Client: The target is a DUF6894 family protein from Hyphomicrobiales: MSRYFFNMVDGISISDPEGREFAGDLDGLRVEAIKDARQLISDAARSGSDISDRRFEICDEQGRLVLIVNFTEALDPEPQRPAVAAVHRR

The starting nanobody, numbered sequentially along its chain, is: QVQLQESGGGLVQAGGSLRLSCAASGSISDIYNWGWYRQAPGKQRELVAHSREGSGTYYADSVKGRFTISRDNAKNTVYLQMNSLKPEDTAVYYCNAKLVDDSGFVDEYWGQGTQVTVSS

Computed backbone of the complex, before any changes:
């Protein structure tokens, strides 16, 4: 069980002050982040806003950046990276 | 793997300038975040500056206006231009790079460090 902070980037960084506890591995954390991004995109769309160019920068309790999730990944049934923020496979 | 090699450290008089470089080699994707850190004897390592892809730069208050971070993505190299150096800037300077894989996971790499000494 570790606490993670889902900081959102939209030109500027918006901190997640509370974070959330998560018991899974980083693959599971990524799935959780994609679900959150999808919910935020849906909520914004109902209000007439497009936030699909945002991303999460996810940090652990020590403040270390461990995971990046681009919101465009939440729009695709199979996750992919935006061309501007290309991430190479392991 | 990825290796980081710093260069450009040395001895300089107060008021002088130095330019640090850090080149990444190995199997390299684009670098998401370049950072410069420093550690003076008996002190904790501190962040000096970073440059994040798609975002702006950050500078510690103690170096704002004097230090400039820049990057050359084609060369996988980051620079730290240090002007108006003070004895308080004396430290080992470390290069840091964060790479993000195709699943979004972050891999972090450190250089060995380069000594910067500013004499009064």

Consultant: All the structures and binding outcomes here are computed rather than measured.

Client: Following Ser55Val, how does the binder compare with the starting design?

Consultant: It is predicted to bind better. Ser55, in the binder's CDR2 loop, hydrogen bonds to the target's Arg55. Valine gives up that bond and lightly brushes the target's Val9, Gly11 and Arg55 as the pose shifts. A small nonpolar side chain may suit the surface around Val9, though the repositioning could also contribute. Ser55Val is carried forward.

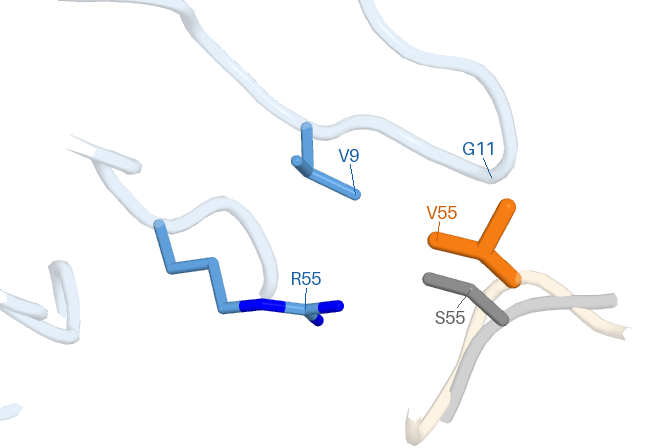
Ser55Val beside the target's Val9, Gly11 and Arg55, with the old side chain gray, the new one orange and target residues blue. Here and below, any dashes link polar atoms that lie close in one sampled model; the text follows the consensus of the predictions, so the two can differ.

Client: Would swapping the best design so far for the Asp107Ser variant improve our hit?

Consultant: No, the prediction is a lateral change. Neither aspartate nor serine at this CDR3 position makes lasting contact with the target, so the charge appears dispensable. Asp107 stays.

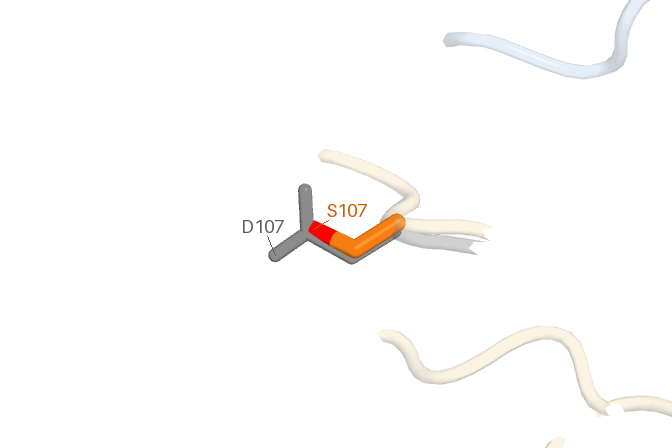
Asp107Ser, with no target residue close enough to draw.

Client: Before I put Gly54Ile with Gly104Leu on the order sheet, does the pair hurt binding?

Consultant: Yes, predicted binding suffers badly. Gly54 in CDR2 grazes the target's Gly11 and Arg55, while Gly104 in CDR3 makes a backbone-to-backbone hydrogen bond with the target's Ile68. The variant has no reliable pose. Glycine fits tight spaces and allows unusual backbone angles, so bulk could disrupt either loop, but the two effects can't be separated.

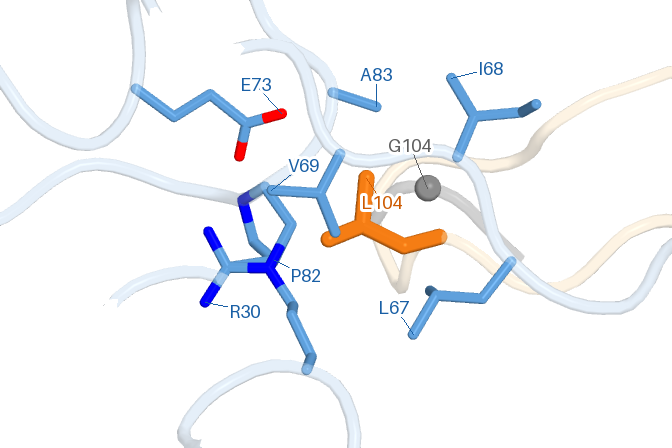
Gly104Leu, with the variant laid onto the earlier design's pose, near target residues including Arg30, Leu67 and Ile68.

Client: Is the Glu53Asp variant better, worse or the same as the best design so far?

Consultant: About the same, as modelled. This CDR2 residue hydrogen bonds through its backbone to the target's Arg55, before and after. That probably explains why a shorter acidic side chain matters so little. Glu53 stays.

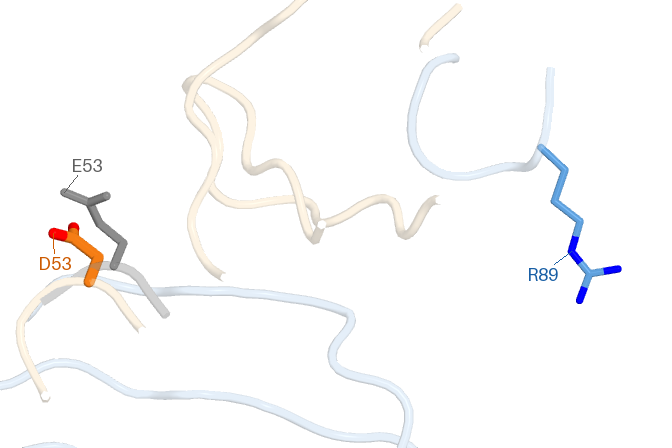
Glu53Asp, shown with the target's Arg89.

Client: Up, down or flat: binding after Asp30Thr?

Consultant: Down, in the prediction. Neither residue at this CDR1 position holds a steady contact with the target, yet the pose shifts. The contacts don't explain the loss, and the binder keeps Asp30.

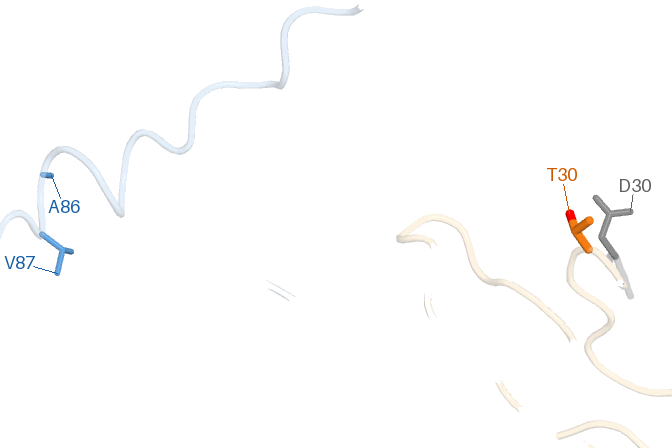
Asp30Thr, shown with the target's Ala86 and Val87.

Client: Does the Asn33Ser variant weaken or strengthen the association?

Consultant: It is predicted to strengthen it greatly. Position 33 in CDR1 has no stable target contact with either side chain, but the pose shifts. The binder's Val55 now packs against the target's Val9, and the binder's Arg52 comes near the target's Arg55, a pairing of like charges that would normally be unfavorable. I infer an indirect benefit, with the smaller residue letting the loops settle more snugly. Asn33Ser joins Ser55Val in the best design so far.

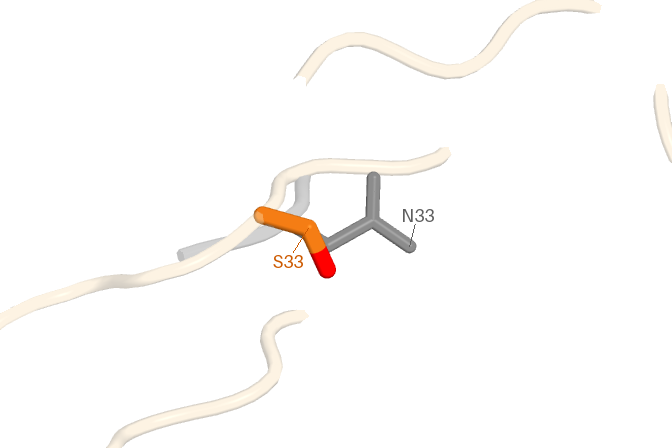
Asn33Ser, with no target residue within drawing range.

Client: Following Tyr32Arg and Phe105Leu together, how does the binder compare?

Consultant: It is expected to bind far worse. Tyr32 in CDR1 hydrogen bonds to the target's Arg55 and Glu57 and lies against both, as well as Leu65 and Ile68. Phe105 in CDR3 rests on the target's Leu26, Asp27 and Leu67. With both rings gone, no dependable pose emerges. Flexible arginine and smaller leucine may be poor substitutes for those flat surfaces, though I can't divide the blame.

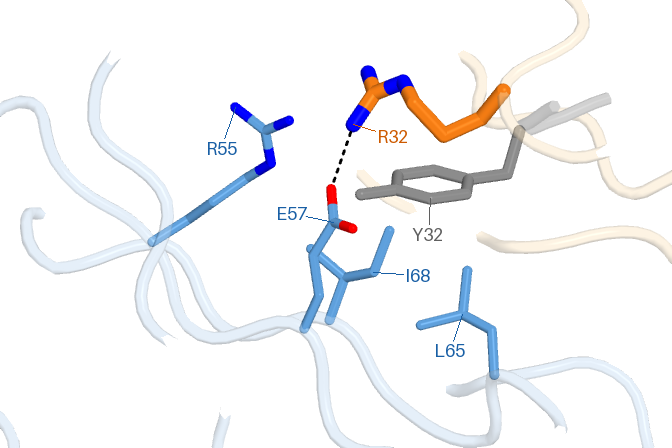
Tyr32Arg amid the target's Arg55, Glu57, Leu65 and Ile68.

Client: Would switching to the variant with Gly56Ser and Ser103Leu improve our hit?

Consultant: Yes, a predicted improvement. Position 56 in CDR2 makes no steady target contact either way. In CDR3, Leu103 keeps serine's backbone hydrogen bond to the target's Arg30 and adds packing against that helix residue, which the binder's Phe105 now packs against too. Arginine's hydrocarbon stem can support a nonpolar neighbor, making leucine the plausible contributor, but neither replacement is tested alone. Both are carried forward.

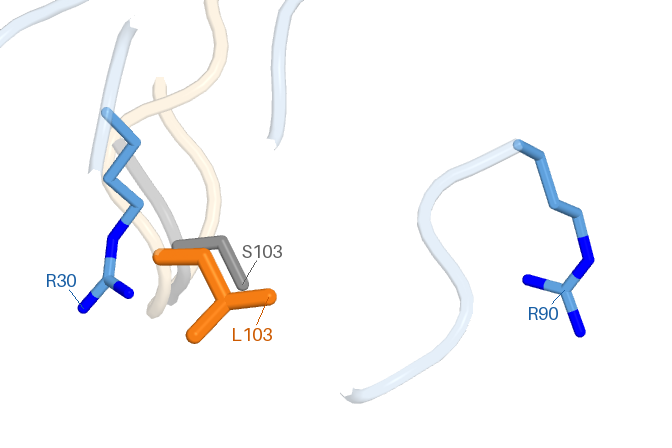
Ser103Leu, shown with the target's Arg30 and Arg90.

Client: Before I order Ser29Thr, tell me: does it hurt binding?

Consultant: No, it's computed to be essentially neutral. This CDR1 position has no persistent target contact as serine or threonine, so the extra methyl group seems to have nothing to offer. Ser29 stays.

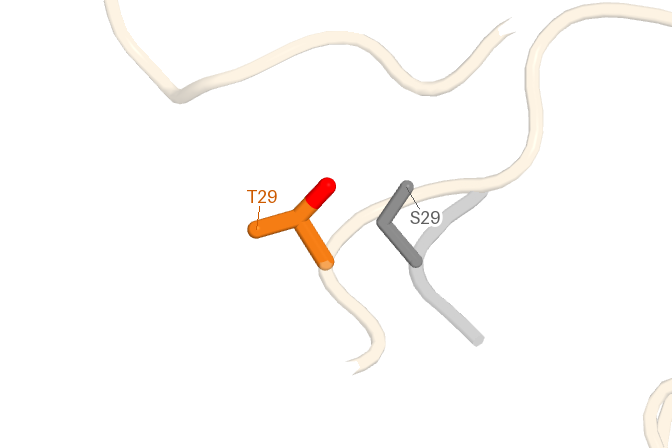
Ser29Thr, with no target residue near enough to show.

Client: Is the variant with Arg52Asn and Glu53Gln better, worse or the same?

Consultant: Much worse, by prediction. Arg52 in CDR2 packs against the target's Glu57 and forms a salt bridge with it, whereas the short, neutral asparagine hardly reaches it. Gln53 preserves the backbone hydrogen bond to the target's Arg55. The lost salt bridge is therefore the likelier cause, although this pair doesn't isolate it.

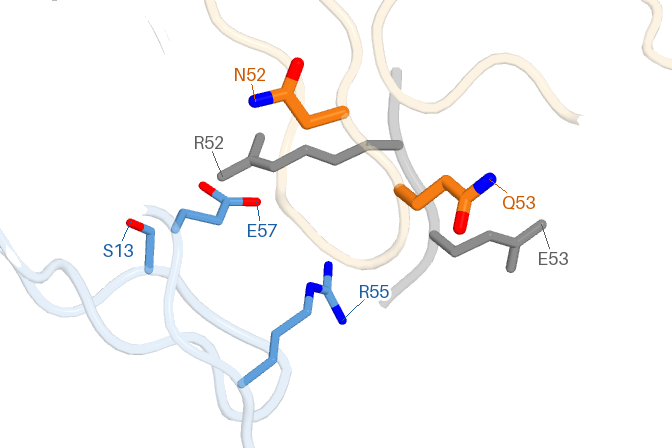
Arg52Asn and Glu53Gln near the target's Ser13, Arg55 and Glu57.

Client: Up, down or flat: binding after Lys98Trp?

Consultant: Down, as modelled. Lys98 in CDR3 lies against the target's Leu65, and so does tryptophan. The larger ring finds no new partner, but the contacts leave the decline itself unexplained. Lys98 stays.

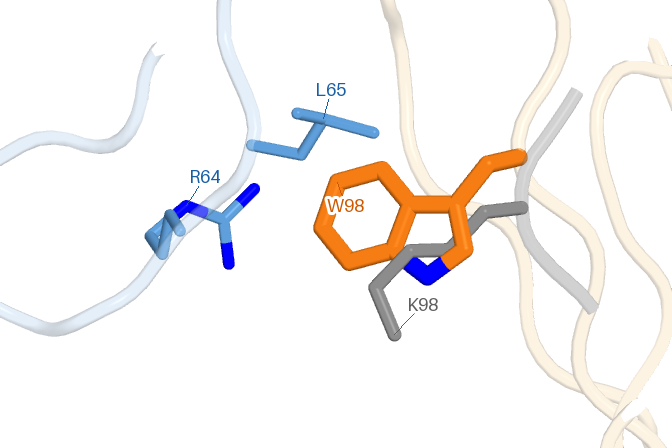
Lys98Trp beside the target's Arg64 and Leu65.

Client: On the current best design, does Asp107Ser weaken or strengthen the association?

Consultant: It is predicted to do neither. Position 107 again forms no lasting target contact. The binder's Phe105 loses its packing against the target's Arg30, which suggests that this particular contact matters little by itself. The replacement isn't adopted.

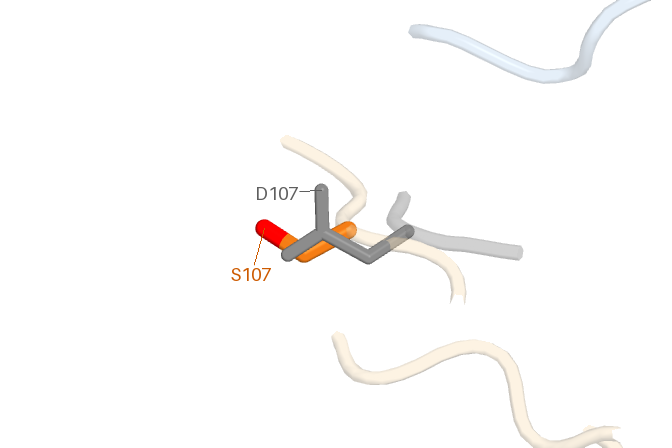
Asp107Ser, again with no target residue close enough to draw.

Client: Following Tyr32Glu and Val55Thr, how does the binder compare with the best design so far?

Consultant: Its predicted binding is far worse, and no credible pose is found. Glutamate removes the ring that spans the target's Arg55, Glu57, Leu65 and Ile68, and could bring negative charge close to Glu57. Threonine puts a hydroxyl where valine meets the target's nonpolar Val9. Either replacement could do harm.

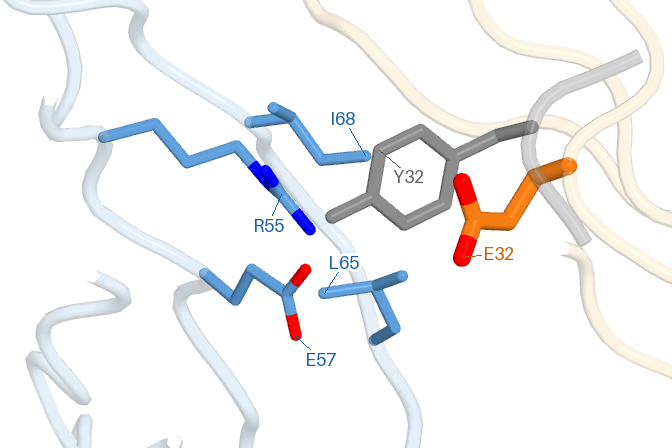
Tyr32Glu, shown with the target's Arg55, Glu57, Leu65 and Ile68.

Client: Would swapping to the variant with Asp101Glu and Gly104Ile improve our hit?

Consultant: No, it's a large predicted setback. In the best design so far, Asp101 in CDR3 forms a salt bridge with the target's Arg89, and Gly104 pairs with the backbone of the target's Ile68. The variant's pose is too uncertain to read. As with leucine, a bulky residue at 104 may obstruct that close backbone approach, but both times another replacement comes with it.

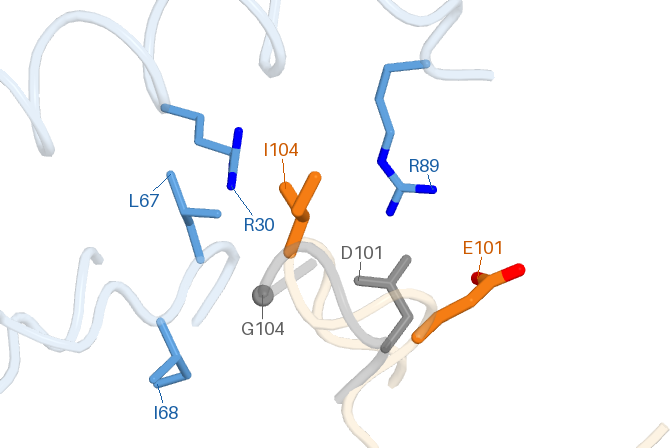
Gly104Ile and Asp101Glu, with the variant laid onto the earlier design's pose, near the target's Arg30, Leu67, Ile68 and Arg89.

Client: Before Arg52Ser with Asp101Glu goes on the order sheet, does it hurt binding?

Consultant: Yes, computed binding drops sharply. Ser52 only skims the target's Arg55, and the salt bridge to Glu57 is gone. Glu101 retains its charge but loses the bridge to the target's Arg89, so length may matter there. The binder's Phe105 also stops packing against the target's Arg30. The loss of the salt bridges probably explains the result, in unknown proportions.

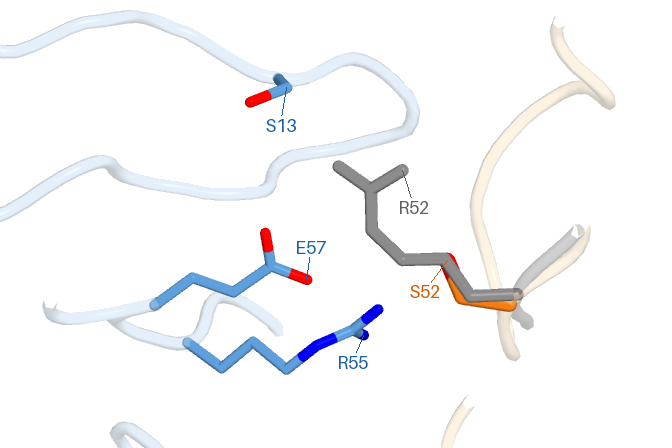
Arg52Ser near the target's Ser13, Arg55 and Glu57.

Client: Is the variant with Arg52Asp and Phe105Tyr better, worse or the same?

Consultant: It is predicted to be far worse. Asp52 faces the target's Glu57 with a like charge, turning attraction into probable repulsion. Tyr105 keeps phenylalanine's packing on the target's Leu26, Asp27, Arg30 and Leu67 and adds a hydrogen bond to Asp27, while the binder's Leu103 loses its packing on Arg30. I suspect the charge reversal most, but can't clear the tyrosine.

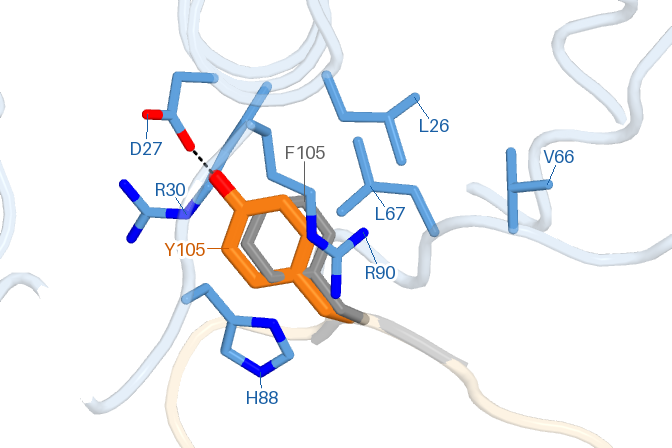
Phe105Tyr among target residues including Leu26, Asp27, Arg30 and Leu67.

Client: Up, down or flat: binding after Tyr32Gly with Phe105Tyr?

Consultant: Steeply down in the prediction, with no trustworthy pose. Glycine strips away the side chain that bonds to the target's Arg55 and Glu57 and covers Leu65 and Ile68. That looks more disruptive than adding a hydroxyl to the ring at 105, though their separate effects remain unknown.

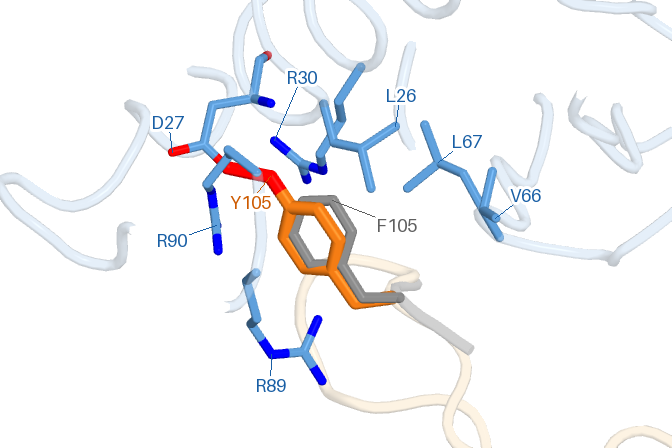
Phe105Tyr, shown with target residues including Leu26, Asp27, Arg30 and Leu67.

Client: Does the Val106Phe variant weaken or strengthen the association?

Consultant: It weakens the modelled association greatly. Val106 in CDR3 sits against the target strand at Leu65, Val66 and Leu67, and pairs backbone to backbone with Val66. Phenylalanine keeps that packing, reaches Ile68 and makes a backbone hydrogen bond to the target's His88, but the Val66 pairing disappears and the pose shifts. The binder's Lys98 and Leu103 also lose their packing on the target's Leu65 and Arg30, respectively. The ring seems to push the loop out of alignment, costing more than its new contacts repay.

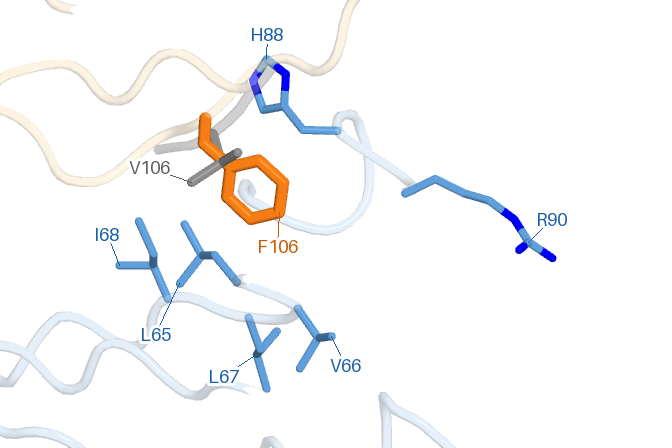
Val106Phe, with the old binder laid onto the new pose, near the target's Leu65, Val66, Leu67, Ile68, His88 and Arg90.

Client: Following Tyr32Trp, how does the binder compare with the best design so far?

Consultant: It is predicted to bind far worse. Tryptophan still lies against the target's Glu57, Leu65 and Ile68, but loses the hydrogen bonds to Arg55 and Glu57 and the packing on Arg55. The binder's Val55 also comes off the target's Val9. This replacement stands alone, so an aromatic ring is apparently not enough: the site seems to need tyrosine's size and hydroxyl.

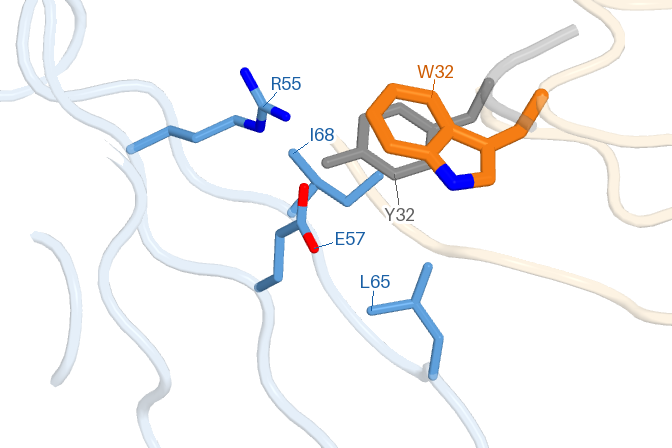
Tyr32Trp amid the target's Arg55, Glu57, Leu65 and Ile68.

Client: Which design is best overall?

Consultant: The one carrying Asn33Ser, Ser55Val, Gly56Ser and Ser103Leu. It is predicted to bind far better than the starting design, with a confidently modelled interface. Its sequence is: QVQLQESGGGLVQAGGSLRLSCAASGSISDIYSWGWYRQAPGKQRELVAHSREGVSTYYADSVKGRFTISRDNAKNTVYLQMNSLKPEDTAVYYCNAKLVDDLGFVDEYWGQGTQVTVSS

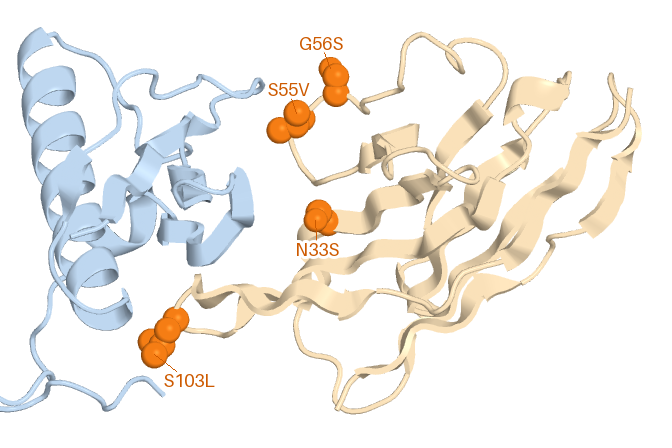
The final complex, with the target pale blue, the binder pale orange and side chains that differ from the start as orange spheres.

Client: What does this target want from a binder?

Consultant: The predictions favor tyrosine at binder position 32, bonding to the target's Arg55 and Glu57 while covering Leu65 and Ile68. They favor a long, positive Arg52 opposite Glu57, a small nonpolar Val55 against the target's Val9, and serine at 33, which seems to act indirectly.

In CDR3, they favor Gly104 and compact Val106 pairing with the target's strand backbone at Ile68 and Val66. Around these, the binder's Lys98 and Val100 rest on the target's Leu65 and Ile68, Phe105 covers Leu26, Asp27 and Leu67, Leu103 meets Arg30, and Asp101 bridges to Arg89. The evidence for positions 52, 101, 103, 104 and 105 comes only from paired replacements, and Val100 is never varied.

The predictions argue against replacing Tyr32, removing or reversing the charge at 52, and adding bulk at 98, 104 or 106. Conservative changes at 29 and 53, and serine at 107, appear tolerated. Residues without direct contacts still deserve care, since replacements at binder positions 30 and 33 both shift the pose and change predicted binding.